# A nanobody against a nucleotidyltransferase domain

A tryptophan in a loop distinguishes this site on the target, a nucleotidyltransferase domain-containing protein from Thermotogota.

Target sequence: MPVRSLDSSVMKWPSKKEIIEALKNWSDELFNDRNTLAVGYFGSYARGNYGVGSDLDVITIIKETNTPFEKRGINWGLFAIPVPVDLLIYTIDEWRKMKKEKSHFALKVEDEVVWLFKKADF

Starting nanobody: EVQLVESGGGLVQTGGSLRLSCTASGSISSFLLMGWYRQVPGTQYELVAGIWRTGSAAYEDSVKGRFTISRDNAKNTLYLQMNSLKPEDTGMYYCAGIGSGLTDPSWGQGTQVTVSS

The two are predicted to dock like this:
């Protein structure tokens, strides 16, 4: 039982439905962003084996950026999602290269990702 | 690079109010999302509030009902109205904005908010 407050008897970890609905609302803000090509989630929430304290793994695919990969993942846009989020942002060229090179990470994500949206350019 | 400059911080008693402003050197309409973060020394940055270009806003649980975020594109300014301030709201408040693709964030230098008991 998670105990994170003085009255833990009424505290609950959010349901998957609540979490994914919040992510969907977040992704809707990105759908009209011309640079964003796809939004999805992967990891334990996608596999169905998440637990209390599990981070939500989110992947986005964008057309382009000048920002190095290690500086992209600022999570401040994810405040409405009621669990911690790990956000990964790849350009489409980076993602295609990782798949062509058979990156273990890319193959695992492709196997389990649930895309909330994918645009025609993806 | 768009620069962000915060103002409006200061010393205030418990129960008081402050209004933070964040003025941009360029158009804030280019930011897909803007927000306010705070840091108490020795802690990680905490997201306080954010607002999408669409006007949709969200708040950290501890400030809901007390703080209001807003953006005025005509004035290139983001605001944080802080009411019913508590000592735990003390910290350095940073304005941030991020453009298309949610990469390449811009950060301000911060403005100090101190809430005395």
């Amino acid at each position: 039982m998670p105990v994170r407050s003085l009255d833990s008897s009424v505290m609950k970890w959010p349901s998957k439905k609540e979490i994914i609905e919040a992510l969907k609302n977040w992704s809707d803000e990105l759908f009209n962003d011309r640079n964003t090509l796809a939004v999805g989630y992967f990891g334990s929430y996608a596999r169905g084996n998440y637990g209390v304290g599990s981070d939500l793994d989110v992947i986005t695919i964008i057309k382009e950026t000048n920002t190095p990969f290690e500086k992209r993942g600022i999570n401040w846009g994810l405040f409405a999602i009621p669990v911690p989020v790990d956000l990964l942002i790849y350009t489409i060229d980076e993602w295609r290269k990782m798949k062509k090179e058979k990156s273990h990470f890319a193959l695992k994500v492709e196997d389990e990702v649930v895309w909330l949206f994918k645009k025609a350019d993806f | 690079e768009v620069q962000l400059v915060e103002s409006g911080g200061g010393l205030v008693q418990t129960g008081g109010s402050l209004r933070l402003s964040c003025t941009a050197s360029g158009s804030i309409s280019s930011f897909l999302l803007m927000g306010w973060y705070r840091q108490v020394p020795g802690t990680q940055y905490e997201l306080v509030a954010g607002i999408w270009r669409t006007g949709s806003a969200a708040y950290e649980d501890s400030v809901k009902g007390r703080f209001t975020i807003s953006r005025d594109n005509a004035k290139n300014t983001l605001y944080l109205q802080m009411n019913s301030l508590k000592p735990e709201d003390t910290g350095m408040y940073y304005c941030a904005g991020i453009g298309s693709g949610l990469t390449d964030p811009s950060w301000g230098q911060g403005t100090q908010v101190t809430v005395s008991s």

Numbering is sequential along each chain, not an antibody scheme, and residues are the binder's unless assigned to the target. Initially, L33, Y37 and I98 meet that tryptophan, target W76, while W52 and L102 rest against the target's helical W26 and L30.

All structures and binding effects here are computed rather than measured. Each design is built on, and compared with, the best design so far, and only predicted improvements carry forward.

## The CDRs and their bases

Design 1. Is L32->K/G50->L/G97->E expected to increase affinity?

Result: No; a large decrease is expected. L32 in CDR1 originally leans on target D33, while G50 and G97 graze target F79 and W76, respectively. Replacing glycines may crowd the fold, but the variant cannot be placed reliably, so the cause is uncertain.

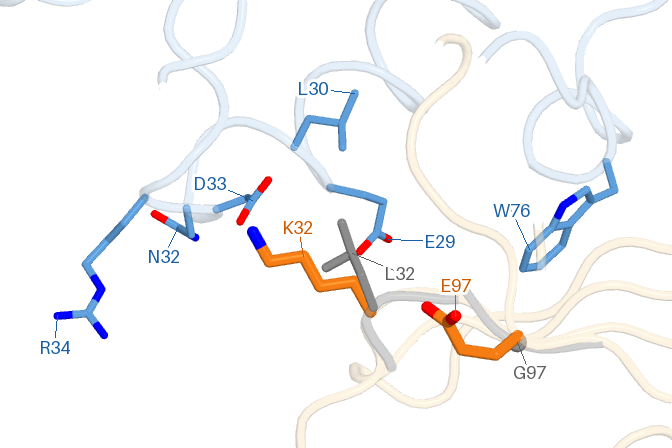
L32->K and G97->E laid onto the earlier pose near target D33 and W76, with old side chains gray, new ones orange and target residues blue. Dashes in these pictures mark polar contacts in a single prediction; the discussion ignores those that don't recur across predictions.

Design 2. Which direction does predicted binding move with L33->H/T54->I/A57->P?

Result: Downward. H33 still meets target W76 and G77, and P57 makes no lasting contact. Isoleucine lacks the hydroxyl through which T54 in CDR2 hydrogen-bonds to target E29, a loss that may outweigh contacts gained elsewhere.

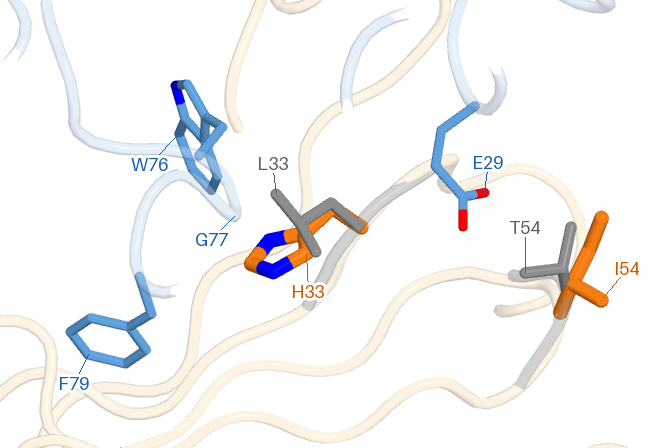
L33->H and T54->I with target E29, W76, G77 and F79.

Design 3. Is G35->A/W52->V/L102->I predicted to be beneficial, detrimental or neutral?

Result: Strongly detrimental. No dependable pose emerges. W52 in CDR2 originally covers target W26, E29 and L30, a surface valine probably cannot span. The changes at G35, which lacks steady target contact, and L102 in CDR3 may also contribute.

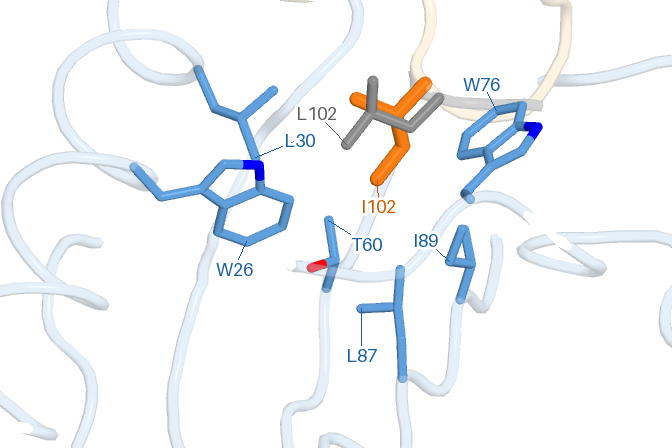
L102->I with target W26, L30, W76 and I89.

Design 4. Should I51->E/Y59->F/G97->R be avoided?

Result: Yes, predicted binding drops sharply. Contacts do not explain it: position 51 stays disengaged, while 59 and 97 still only brush target F79 and W76. New charges at typically inward-facing positions might strain the nanobody itself.

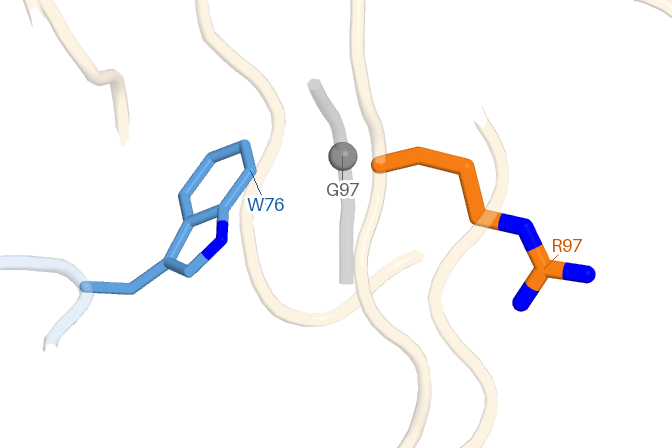
G97->R with target W76.

## Around the target's loops

Design 5. Is this binder improved by I98->M/S100->K/T103->S?

Result: It appears not; modelled binding worsens. In CDR3, M98 stays against target W76, K100 gains a backbone hydrogen bond to target N35, and S103 keeps the bond to target T65. Packing is lost between position 103 and target T65, and between W52 and target L30, possibly offsetting the gains.

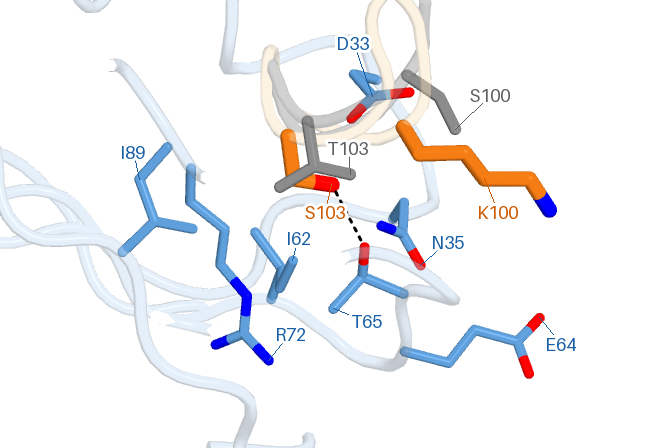
T103->S and S100->K with target N35, T65, R72 and I89.

Design 6. Is L32->H/L33->I/A57->W expected to raise affinity?

Result: No; a steep fall is expected. In CDR1, H32 preserves contact with target D33, but I33 keeps only target W76, losing target G77. W57 finds no steady partner. Isoleucine's branching near the backbone may fit poorly, though its effect is not isolated.

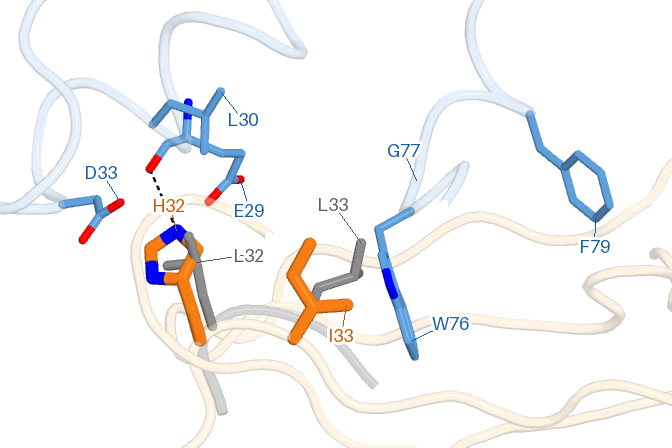
L33->I and L32->H with target D33, W76 and G77.

Design 7. Which way does computed binding move with L33->W/T103->S?

Result: Upward, and both substitutions carry forward. W33 offers target W76 and G77 a broader surface than leucine. S103 still touches target T65 but gives up that hydrogen bond and the packing against target R72 and I89. Elsewhere, framework Y37 and L47 engage target N75, and S100 bonds to target N35. Tryptophan is a plausible source of the gain, but is not tested alone.

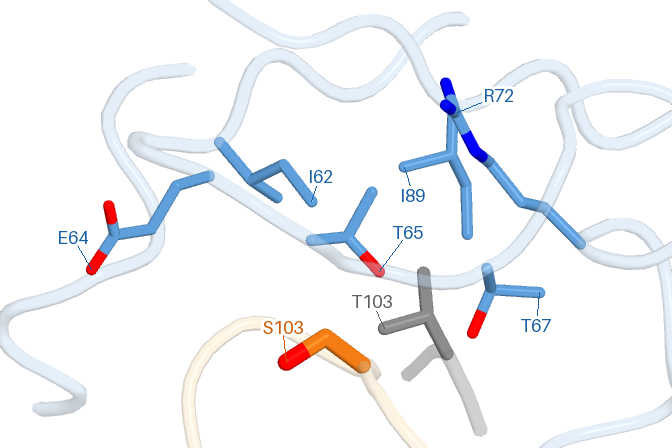
T103->S with target T65, R72 and I89.

Design 8. Which label fits the prediction for S56->T/A57->T/I98->V: beneficial, detrimental or neutral?

Result: Beneficial, making this the best design so far. T56 in CDR2 turns a glancing contact with target E29 into a hydrogen bond, perhaps because branching orients its hydroxyl toward the carboxylate. T57 has no steady contact, and the smaller V98 still reaches target W76.

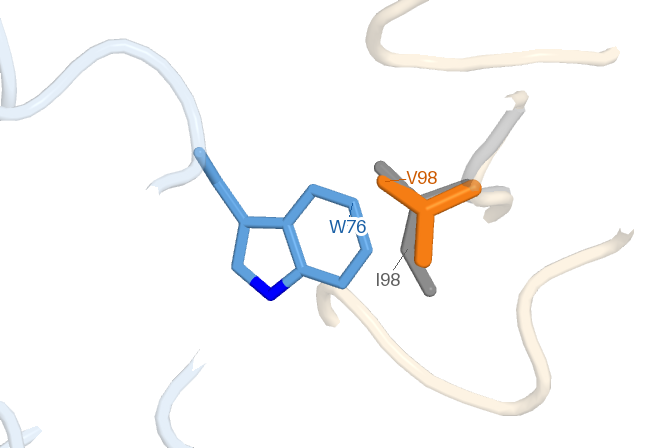
I98->V with target W76.

## CDR3 and its neighbours

Design 9. Should W33->I/S100->H/G101->M be avoided?

Result: Yes, computed binding falls greatly. I33 loses target G77, H100 loses serine's bonds to target N35, and the framework releases target N75. M101 adds hydrophobic contact with target W26, L30, I62 and I89, but that apparently cannot compensate.

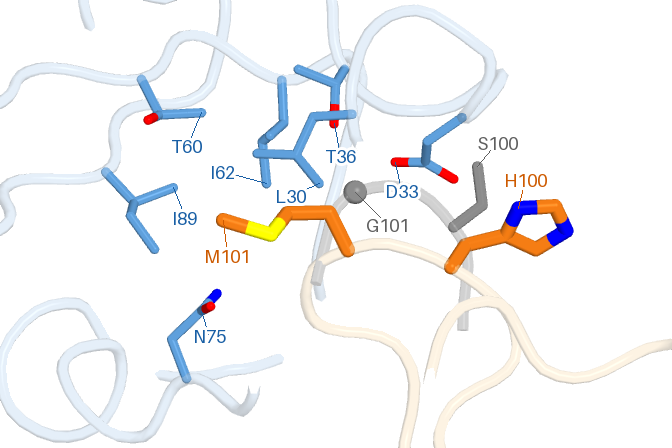
G101->M and S100->H with target L30, D33, I62 and I89.

Design 10. Does T54->S/P105->I improve this binder?

Result: It appears not; predicted binding weakens. S54 keeps the hydrogen bond to target E29 but, lacking threonine's methyl, loses the packing. Position 105 moves from target W76 to target I74, and neighbouring D104 loses its bond to the backbone of target N66. Proline's rigidity may help shape CDR3.

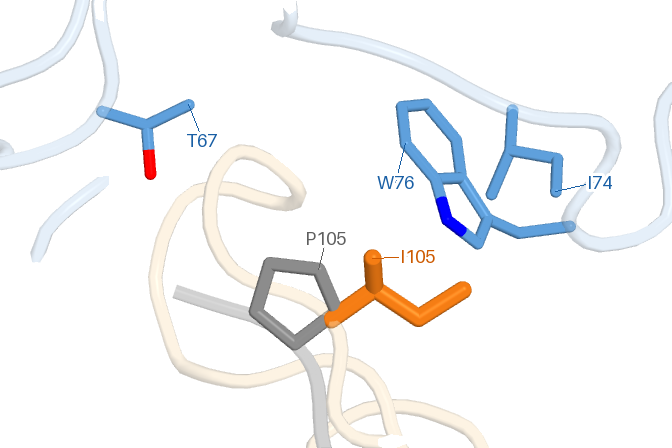
P105->I with target T67, I74 and W76.

Design 11. Is higher affinity expected from L32->I/S100->A/S103->G?

Result: No; much lower affinity is expected. The binder shifts, and position 32 trades target L30 and D33 for target W76. A100 retains only a backbone bond to target N35, while G103 loses contact with target T65. Removing both serine side chains plausibly loosens CDR3.

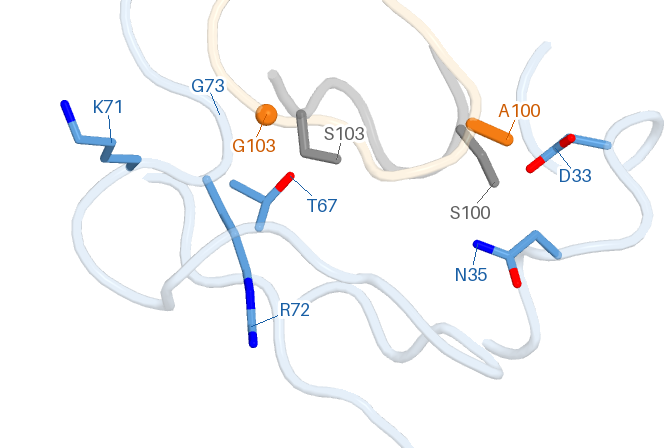
S103->G and S100->A near target D33, N35 and T67, with the old binder laid onto the new pose.

Design 12. In which direction does R53->K/V98->T/G99->S move predicted binding?

Result: Upward, so all three are kept. K53, like arginine, has no steady partner; T98 matches valine's shape against target W76; and S99 just grazes target D33. Nearby, G101 gains a backbone bond to target N35 and L102 reaches target T60, although S100 loses its bond to target D33. The benefit may come indirectly from CDR3 resettling.

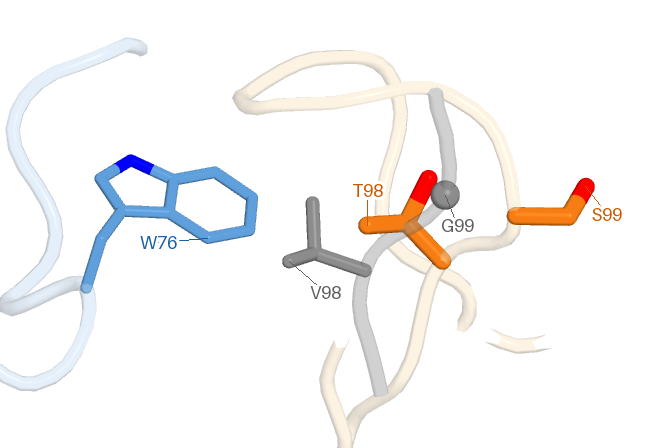
V98->T and G99->S with target W76.

Design 13. Is Y59->F/T98->S modelled as beneficial, detrimental or neutral?

Result: Neutral, and neither is kept. F59 skims target F79 as tyrosine does, and S98 maintains contact with target W76, though G101 loses its bond to target N35. Tyrosine's hydroxyl and threonine's methyl seem dispensable here, at least together.

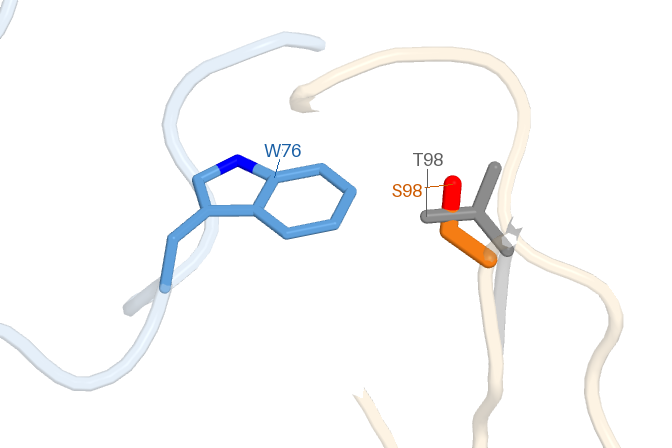
T98->S with target W76.

## The hydrophobic patch and its polar rim

Design 14. Should W52->R/T98->A/G101->R be avoided?

Result: Yes, expected binding drops steeply. The complex is too uncertain to assign new contacts. Arginines replace both the ring lying against target W26 and L30 and the glycine bonded to target D33 and N35, while alanine trims position 98. Bulky charges probably suit this partly hydrophobic surface poorly.

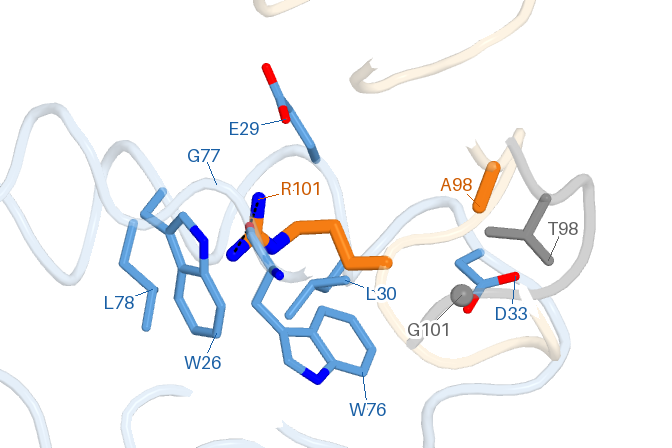
G101->R and T98->A with target W26, L30, D33 and W76.

Design 15. Is the binder improved by W33->L/L102->F?

Result: It appears not; predicted binding is far worse. L33 loses target G77, although leucine reaches it in the starting design. F102 keeps leucine's partners and adds target I62, yet S100 loses its bond to target N35. Either a smaller surface at 33 or crowding at 102 could be responsible.

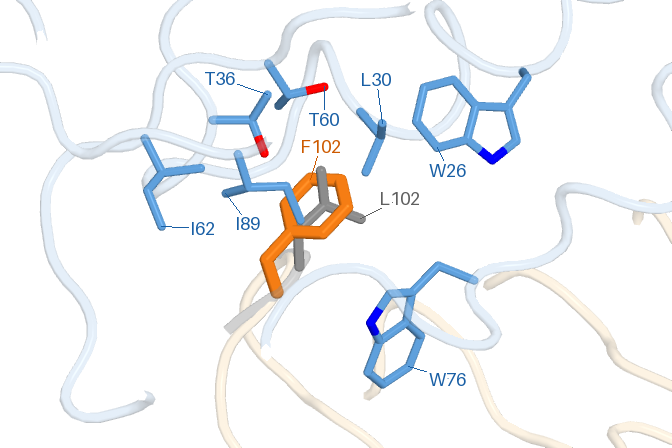
L102->F with target W26, L30, T60, I62, W76 and I89.

Design 16. Is T56->G/S103->Q expected to increase affinity?

Result: No; a large decrease is expected. G56 has no hydroxyl to bond with target E29. Q103 keeps the bond to the backbone of target E64 and lies against target I62 and T65, but no longer hydrogen-bonds to the latter. Losing polar anchors in both CDR2 and CDR3 may explain the decline.

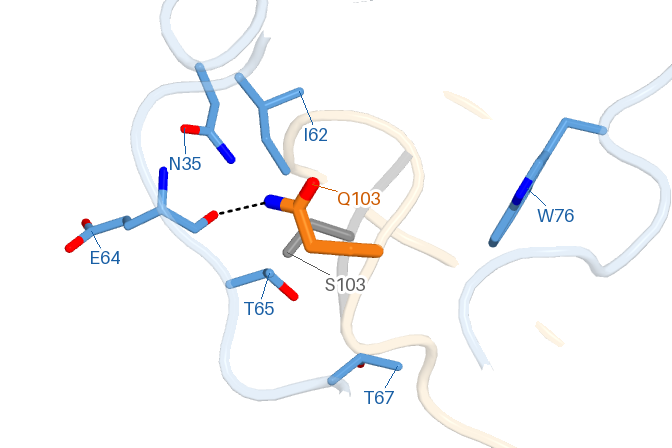
S103->Q with target I62, E64 and T65.

## The whole interface

Design 12 is the overall best, predicted to bind far better than the start. It carries L33->W/R53->K/S56->T/A57->T/I98->T/G99->S/T103->S.

Final sequence: EVQLVESGGGLVQTGGSLRLSCTASGSISSFLWMGWYRQVPGTQYELVAGIWKTGTTAYEDSVKGRFTISRDNAKNTLYLQMNSLKPEDTGMYYCAGTSSGLSDPSWGQGTQVTVSS

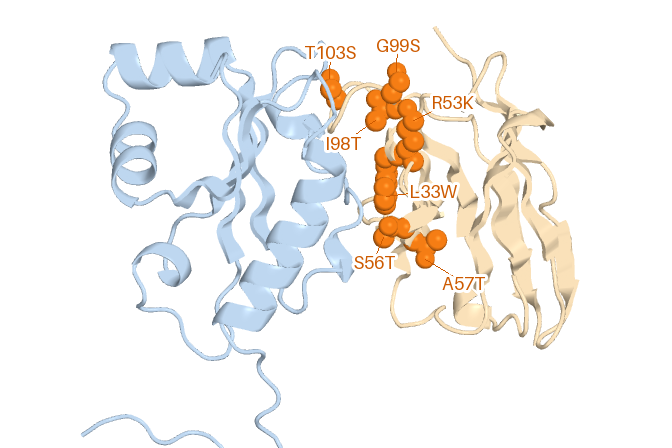
The final complex, with the target pale blue, the binder pale orange and side chains that differ from the start as orange spheres.

Because substitutions come in groups, preferences at single positions remain inferences. The predictions favor a hydrophobic centre: tryptophan at 33 against target W76 and G77, tryptophan at 52 against the target's helix, and leucine at 102 among target W26, L30, T60, W76 and I89. A compact residue at 98 and proline at 105 also meet target W76, while framework Y37 and L47 hold target N75.

Around this centre, they favor short hydrogen-bonding groups: threonines at 54 and 56 for target E29, S100 for target N35, the G101 backbone for target D33 and N35, and S103 and D104 for the target's E64 to T67 loop.

They disfavor designs that replace W52, put isoleucine at 33, reshape L102, place charges at 51 or 97, enlarge G101, or strip hydroxyls from the rim, even when new contacts appear elsewhere.